Interviewer: What is the target, and where does the binder sit?

Designer: It is a bacterial plasmid stabilization system protein. The binder, an antibody Fv, covers a mostly helical site where hydrophobic side chains lie among charged ones. All structures here are generated by a model, and the binding effects are computed from them, not measured.

Interviewer: The target sequence is: MMYSIAFDKDAEREFLKLERQIQLLVSSKILDLQSGNFTNDKQLKGKHKGKFRKRAGNYHIIYLKENNLLVISIIRIAHRKEAY

The starting Fv, numbered sequentially along each chain, is: VH: QVQLVESGGGVVRPGRSLRLSCAASGFTSKDLGTNWVRQAPGKGLEWVAYINYSNGKKYYRDSVKGRFTISRDDSKNTLYLQMNSLRTEDTAVYYCAREIFDSESLILGLFENTVWGLGTTVTVSS VL: DIVMTQSPLSLSVTPGEPASISCRSSQSLEDDDGVNYLDWYLQKPGHSPQLLIYLNKYRASGVPDRFSGSGSGTEYTLKISRVEAEDVGVYYCMQDAQWPFTFGQGTKLEIK

The predicted pose of the binder on its target:
């Protein structure tokens, strides 16, 4: 375990509304973040500067990485058409 | 800590009905869903049904579809399994298994927080 | 339905020795994102089942690190690096890749 995970209130609400299969997929991707696996993640630009995106099927997980605290904050979990 | 208590089991003849209850103490709004799993005497585990709390969708194994119905009473924090037209092959211990999300402990994944009850016995015999 | 087949169905192990349990599925449990929807459970004598491994690689809370899952696609293995007396019970693999969820037949582990 390299990072602690924290959910923003918006991300928690979004997670709870997902169907079970999507919750499983998203959980697996968040566990990858916790272990320090950022492979194929994209750094975001513009108004989202400083945030990153990890894909989970048709969903995007938007997160912040606080390397000095070893914390990853999950900001959004949304369908790719709505994540931005 | 969340505890699950199943009840409503008993001995019945084929064709009769029973209603199982799965009551939780310490329920939180972060309950994701609940499975029913059964185990016939001396046999392995068999998944029976699931309810998703966020959208209310219900899933059943084919052998019970049309005979078994999950329902939920949020005011009593209780889940029910209505079992109609019982058959001898429905004889088993029935477990409920609750899936919980807990963001405060930073535990990820539904499955680390799955809580199983102790089981309630259903016997269907002539 | 996805059929889950375990082998062996019974296993007798000397304490301190390793054990392996295989689980084969009739269809792939791996999705396009590389996630394997395969769990392992232990049912100790007289107890309800308890989760050991979820998504083929993550240990549940309180599960010792001598338990590990490996494999992908249709073939999966639970390994116990050093079997202890408290490991006695019946082990089940279970898939939740698609409805209906299905379990393997179980593998009974005993101590020699």
């Amino acid at each position: 375990m390299m990072y602690s995970i924290a959910f923003d209130k918006d991300a928690e609400r979004e997670f709870l509304k997902l169907e079970r299969q999507i919750q499983l997929l998203v959980s697996s991707k968040i566990l990858d973040l916790q272990s320090g696996n950022f492979t194929n993640d994209k750094q975001l630009k513009g108004k989202h500067k400083g945030k990153f995106r990890k894909r989970a099927g048709n969903y995007h997980i938007i997160y912040l990485k606080e390397n000095n605290l070893l914390v990853i904050s999950i900001i959004r979990i949304a369908h790719r058409k709505e994540a931005y | 800590q969340v505890q699950l208590v199943e009840s409503g089991g008993g001995v019945v003849r084929p064709g009769r009905s029973l209603r199982l209850s799965c009551a939780a103490s310490g329920f939180t709004s972060k309950d994701l869903g609940t499975n029913w799993v059964r185990q016939a005497p001396g046999k392995g585990l068999e998944w029976v049904a699931y309810i998703n709390y966020s959208n209310g969708k219900k899933y059943y194994r084919d052998s019970v579809k049309g005979r078994f119905t999950i329902s939920r009473d949020d005011s009593k924090n209780t889940l029910y399994l209505q079992m109609n037209s019982l058959r001898t092959e429905d004889t088993a211990v029935y477990y409920c298994a609750r899936e919980i999300f807990d963001s405060e402990s930073l535990i990820l994944g539904l499955f680390e927080n799955t809580v199983w009850g102790l089981g309630t016995t259903v016997t269907v015999s002539s | 339905d996805i059929v889950m087949t375990q082998s062996p169905l019974s296993l007798s192990v000397t304490p301190g020795e390793p054990a392996s349990i295989s689980c084969r599925s009739s269809q792939s449990l791996e999705d396009d994102d590389g996630v394997n929807y395969l769990d392992w459970y232990l049912q100790k004598p007289g107890h309800s089942p308890q989760l050991l491994i979820y998504l083929n690689k993550y240990r549940a809370s309180g599960v010792p690190d001598r338990f590990s899952g490996s494999g992908s696609g249709t073939e999966y293995t639970l390994k116990i690096s050093r079997v202890e007396a408290e490991d006695v019970g019946v082990y089940y693999c279970m898939q939740d890749a698609q409805w209906p969820f299905t379990f393997g037949q179980g593998t009974k582990l005993e101590i020699k």

How do they meet?

Designer: Target R20 is surrounded by aromatic side chains and forms salt bridges with heavy E99 and light D96. Heavy F101 rests against target F15 and L16, while the light chain follows the helix from target L24 to D32.

Interviewer: What happens with light Y37->F + light Y54->R?

Designer: The pair is predicted to improve binding greatly, and this candidate becomes the working design. Without its hydroxyl, light F37 in CDR-L1 keeps target L24 and also reaches target Q21. Light position 54, in the framework, trades target L31 for L24, and light D33 gains a salt bridge to target K29. A better fit around target L24 may outweigh placing the new arginine near positive target R20, but neither substitution can be credited alone.

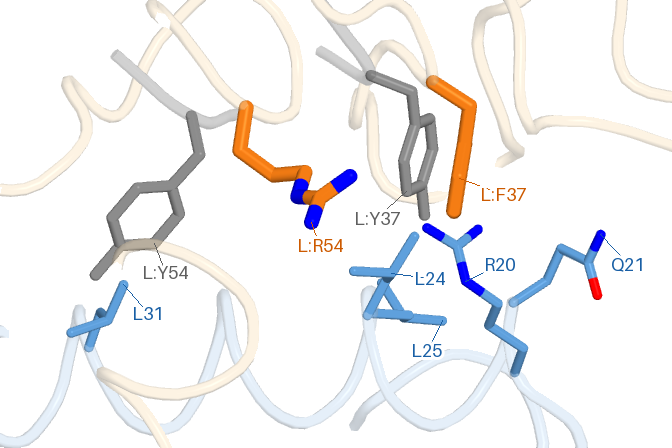
Light Y37->F + light Y54->R beside target R20, Q21, L24 and L31, with old side chains gray, new ones orange and target residues blue. Each close-up shows one of several predicted models, with close polar atoms joined by dashes; a bond that most other predictions lack is treated as absent in the text.

Interviewer: And heavy S54->D + heavy N55->S, in CDR-H2?

Designer: That is predicted to be neutral, so the working design stays. Heavy S54 touches target L16 and hydrogen-bonds to its backbone, while heavy N55 grazes target K17 and E19. Neither replacement holds a contact. Heavy Y53 picks up target L16, however, so neighbors may compensate.

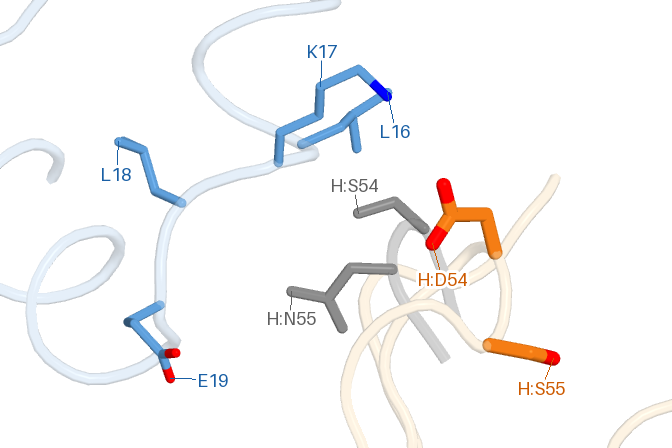
Heavy S54->D + heavy N55->S beside target L16, K17, L18 and E19.

Interviewer: How does heavy Y59->N + light L55->K fare?

Designer: The modelled interaction gets much weaker, and the pair is dropped. Heavy Y59 in CDR-H2 hydrogen-bonds to target E19, which the shorter asparagine does not reach. Light K55 in CDR-L2 still meets target L24 but brings a charge to a hydrophobic spot. The salt bridge from light D33 to target K29 also goes. Either substitution could be responsible.

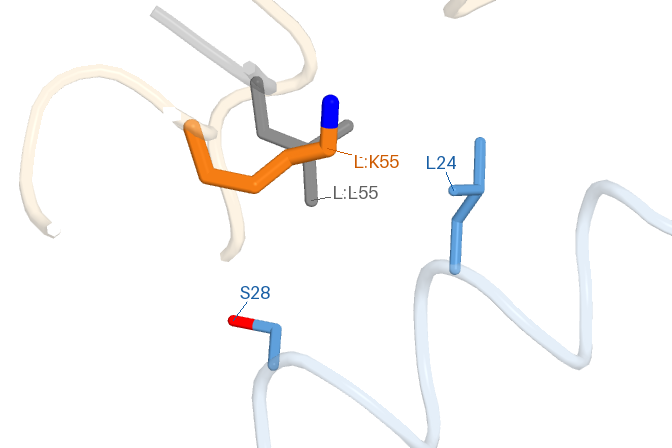
Light L55->K beside target L24 and S28.

Interviewer: What about heavy N113->K + heavy T114->I?

Designer: Predicted affinity hardly moves, and neither is kept. These CDR-H3 positions make no lasting contact with the target before or after, which probably explains their tolerance.

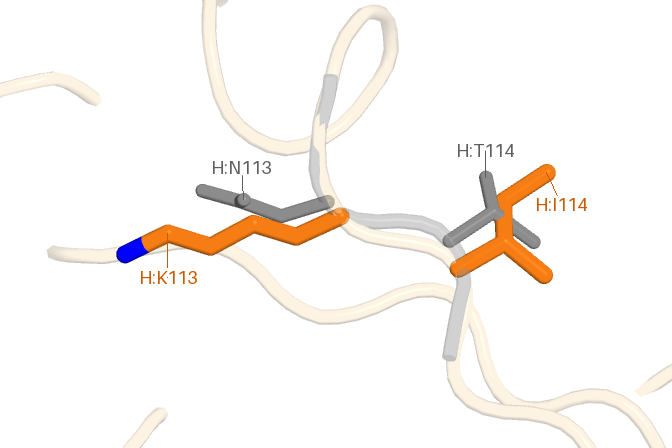
Heavy N113->K + heavy T114->I, with no target residue near enough to draw.

Interviewer: What comes of heavy N55->Y + heavy S103->Y?

Designer: This candidate is predicted to be neutral and is set aside. Heavy Y55 lies against target K17, which the asparagine only brushes. In CDR-H3, heavy Y103 turns a faint contact with target E12 into packing and a hydrogen bond, and also reaches target F7. Extra contacts need not help, perhaps because burying polar groups costs them their bonds to water.

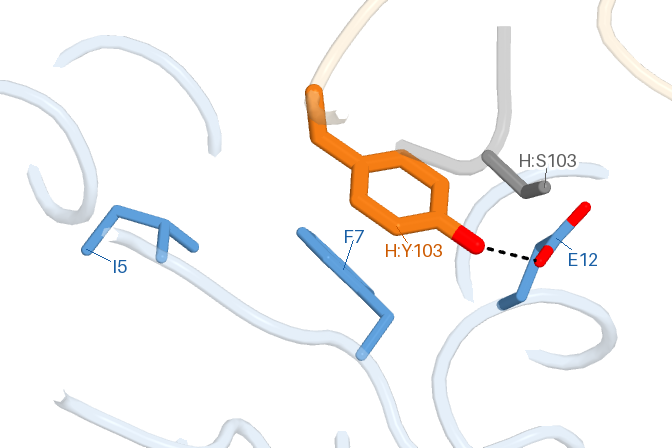
Heavy S103->Y near target I5, F7 and E12, with the old binder overlaid on the new pose.

Interviewer: And heavy E104->R + heavy L110->N, both in CDR-H3?

Designer: The modelled interaction stays about as strong, so nothing is carried forward. Heavy position 104 stays clear of the target with either charge. Heavy L110 contacts target F15, Q23 and L24, and asparagine gives all that up, suggesting this packing is dispensable.

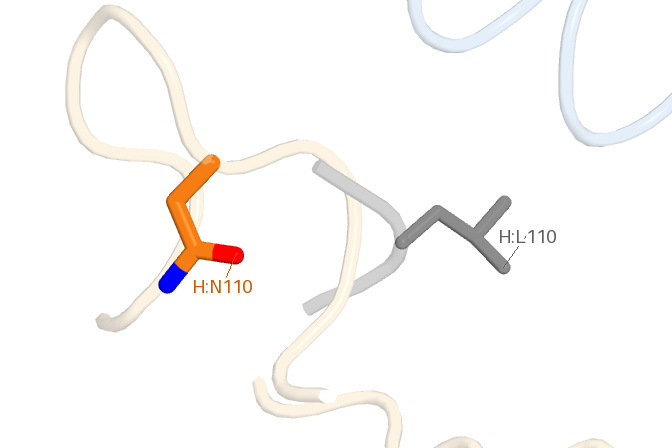
Heavy L110->N, with the old binder overlaid on the new pose and no target residue near enough to draw.

Interviewer: What does heavy L106->D + light R54->Y do?

Designer: It is expected to reduce affinity sharply and is discarded. Heavy L106 in CDR-H3 has no stable contact, whereas the aspartate makes a backbone hydrogen bond with target Q34. The restored light Y54 leaves target L24 and only skims target L31, and light D33 loses its salt bridge to target K29. This hints that light R54 matters, though the aspartate may share the blame.

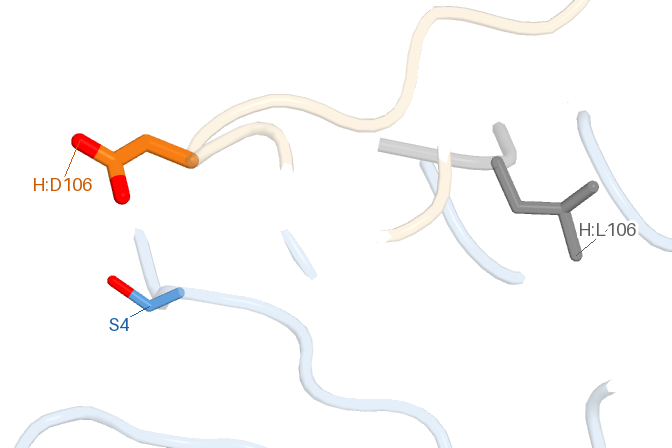
Heavy L106->D near target S4, with the old binder overlaid on the new pose.

Interviewer: How about light Y58->R + light F101->L?

Designer: This is predicted to strengthen binding, and both substitutions join the working design. In CDR-L2, light Y58 leans on target S28 and L31. Arginine keeps the contact with target L31, hydrogen-bonds to the side chain and backbone of target S28, and forms a salt bridge with target D32. Its long stem and charged tip plausibly suit a leucine next to an acid. Meanwhile, light position 101 in CDR-L3 loosens against target R20, and the gain belongs to the pair.

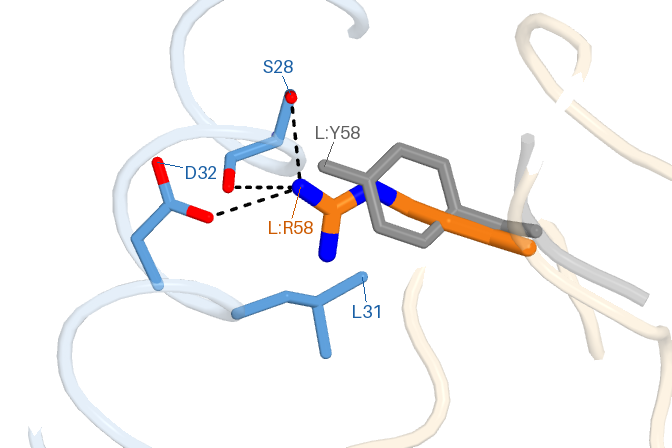
Light Y58->R beside target S28, L31 and D32.

Interviewer: What follows from light R54->N + light L101->Q?

Designer: The pair is predicted to be strongly deleterious and is not kept. Light N54 has no persistent contact, and light Q101 grazes target R20 much as leucine does. Elsewhere, heavy F111 loses target L24. Replacing light R54 again accompanies a large loss, yet its only notable feature in the working design is a like charge near target R20, so its own contacts do not explain this.

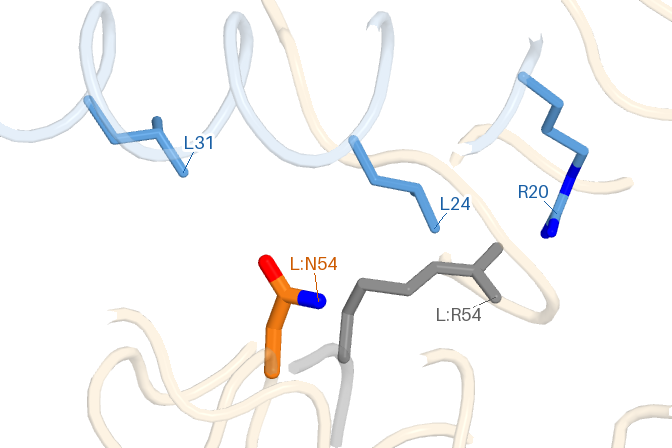
Light R54->N beside target R20, L24 and L31.

Interviewer: And heavy L32->R + light Q98->H?

Designer: Affinity is expected to stay about level, leaving the working design as it is. In CDR-H1, heavy R32 retains the leucine's contact with target F15 and adds a hydrogen bond to target Q23, but approaches positive target R20. Those effects may cancel. Light position 98 in CDR-L3 only brushes target Q21 either way.

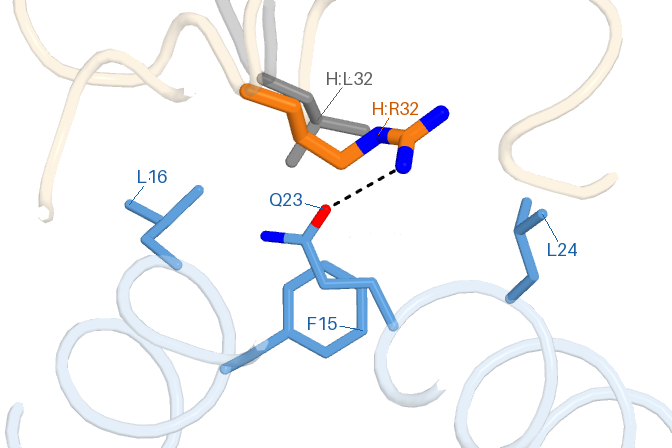
Heavy L32->R beside target F15, L16, Q23 and L24.

Interviewer: What happens with light R58->Y + light A97->L?

Designer: It is predicted to be neutral, so light R58 and light A97 remain. Tyrosine gives up the hydrogen bonds and salt bridge but still covers target S28 and L31, which heavy F111 now reaches too. Light position 97 stays at the fringe of target Q21. This cautions against attributing the earlier gain to light R58 alone.

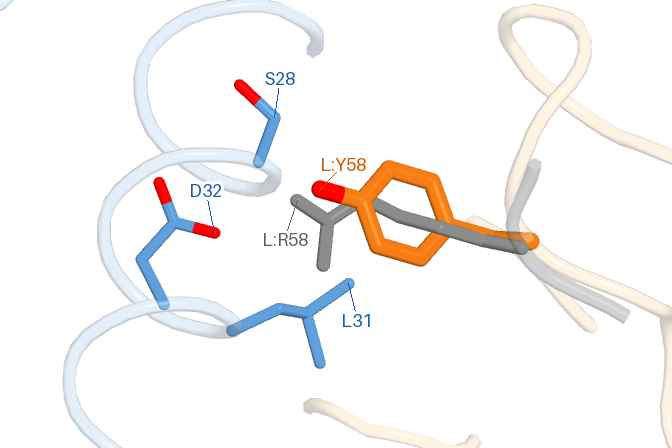
Light R58->Y beside target S28, L31 and D32.

Interviewer: How does heavy D31->Y + heavy Y50->D turn out?

Designer: It is predicted to impair binding severely and is dropped. Heavy D31 in CDR-H1 lightly touches target L16, and tyrosine there finds no regular partner. Heavy Y50 in CDR-H2 lies against target R20, which aspartate scarcely reaches, and the whole pose shifts. A ring against that arginine may be worth more than another opposite charge, although the effects are not separated.

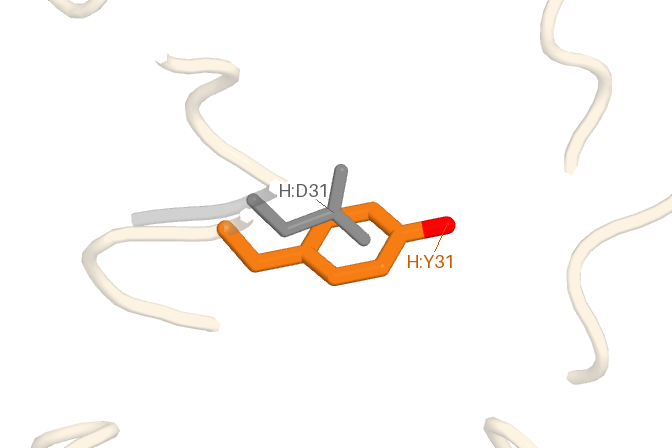
Heavy D31->Y, with no target residue near enough to draw.

Interviewer: What about heavy N55->S + heavy F101->I?

Designer: Modelled binding is essentially unchanged, and neither is adopted. Heavy S55 loses the asparagine's hydrogen bond to the backbone of target K17. Heavy F101 in CDR-H3 spans target E12, F15 and L16, whereas isoleucine just grazes the last of these. The contacts do not show why this costs so little.

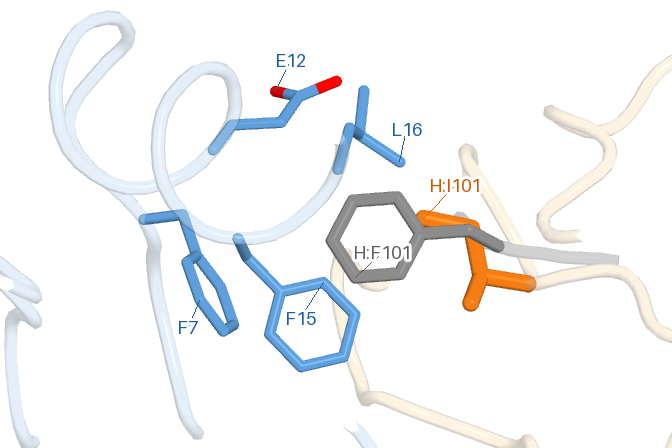
Heavy F101->I beside target F7, E12, F15 and L16.

Interviewer: And heavy F111->G + light L101->H?

Designer: The modelled interaction gets weaker, so the working design stands. Heavy F111 in CDR-H3 covers target Q23, L24 and S27. Glycine leaves no side chain to do so and may loosen the loop. Light H101 sits more closely against target R20 than leucine does, apparently without making up the difference.

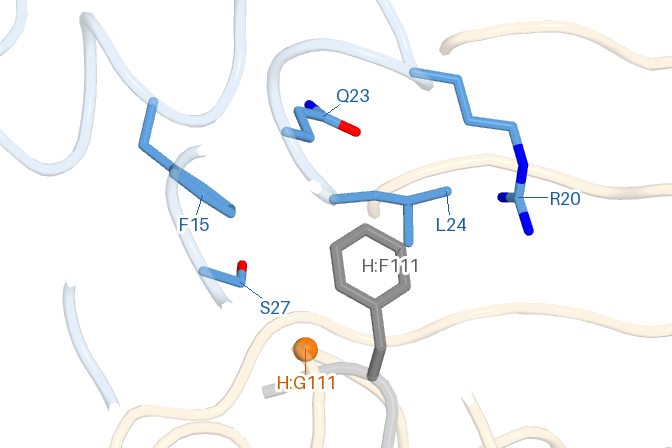
Heavy F111->G beside target F15, R20, Q23, L24 and S27.

Interviewer: What does heavy L106->D + heavy F111->G give?

Designer: This candidate is predicted to weaken binding and is also left behind. Heavy position 106 loses a marginal contact with target Q34, and glycine again removes the ring from target Q23, L24 and S27. Similar losses with different partners point to heavy F111->G as the likely cause. They also suggest that heavy L106->D is mild, which adds to the case for light R54.

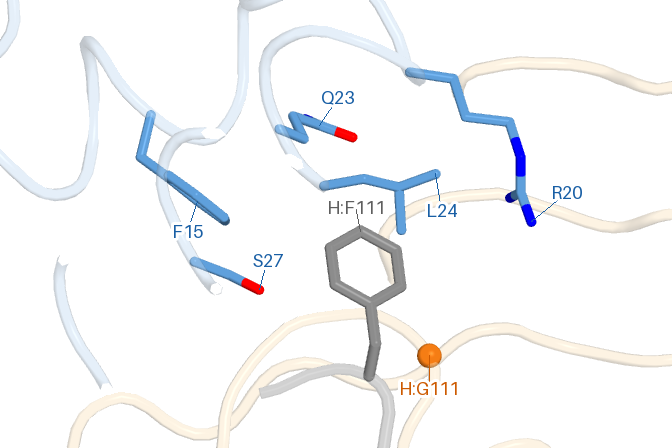
Heavy F111->G with target F15, R20, Q23, L24 and S27 drawn.

Interviewer: Which design is best overall?

Designer: The one carrying light Y37->F + light Y54->R + light Y58->R + light F101->L, with the heavy chain unchanged. Together these are expected to enhance affinity greatly over the start, and the interface is predicted with confidence.

Its sequence is: VH: QVQLVESGGGVVRPGRSLRLSCAASGFTSKDLGTNWVRQAPGKGLEWVAYINYSNGKKYYRDSVKGRFTISRDDSKNTLYLQMNSLRTEDTAVYYCAREIFDSESLILGLFENTVWGLGTTVTVSS VL: DIVMTQSPLSLSVTPGEPASISCRSSQSLEDDDGVNFLDWYLQKPGHSPQLLIRLNKRRASGVPDRFSGSGSGTEYTLKISRVEAEDVGVYYCMQDAQWPLTFGQGTKLEIK

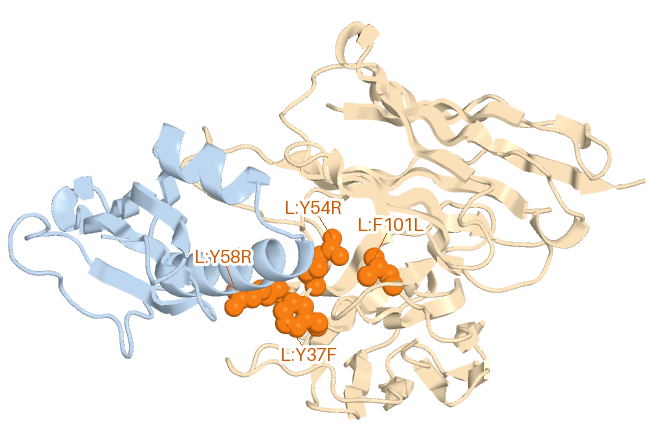
The whole final complex, with the target pale blue, the binder pale orange and side chains that differ from the start as orange spheres.

Interviewer: So what does this target want from a binder?

Designer: The predictions favor aromatic and acidic side chains around target R20: heavy Y50 and light W99 for packing, heavy E99 and light D96 for salt bridges. Only heavy Y50 is varied, so the others rest on structure alone. They also favor hydrophobic cover for target L24 from heavy F111, light F37 and light L55, along with arginine at light position 54, whose role remains unclear.

Around that center, the best model pairs target E19 with heavy Y59 and heavy K57, target E12 with heavy K30, and target K29 with light D33. Light R58 complements target D32, though tyrosine appears workable too, and leucine is the retained choice at light position 101.

The predictions argue against shrinking heavy Y50, heavy Y59 or heavy F111, putting lysine at light position 55, or replacing light R54, each inferred from paired substitutions. Adding contacts toward target F7, E12 and K17 brings no clear predicted gain.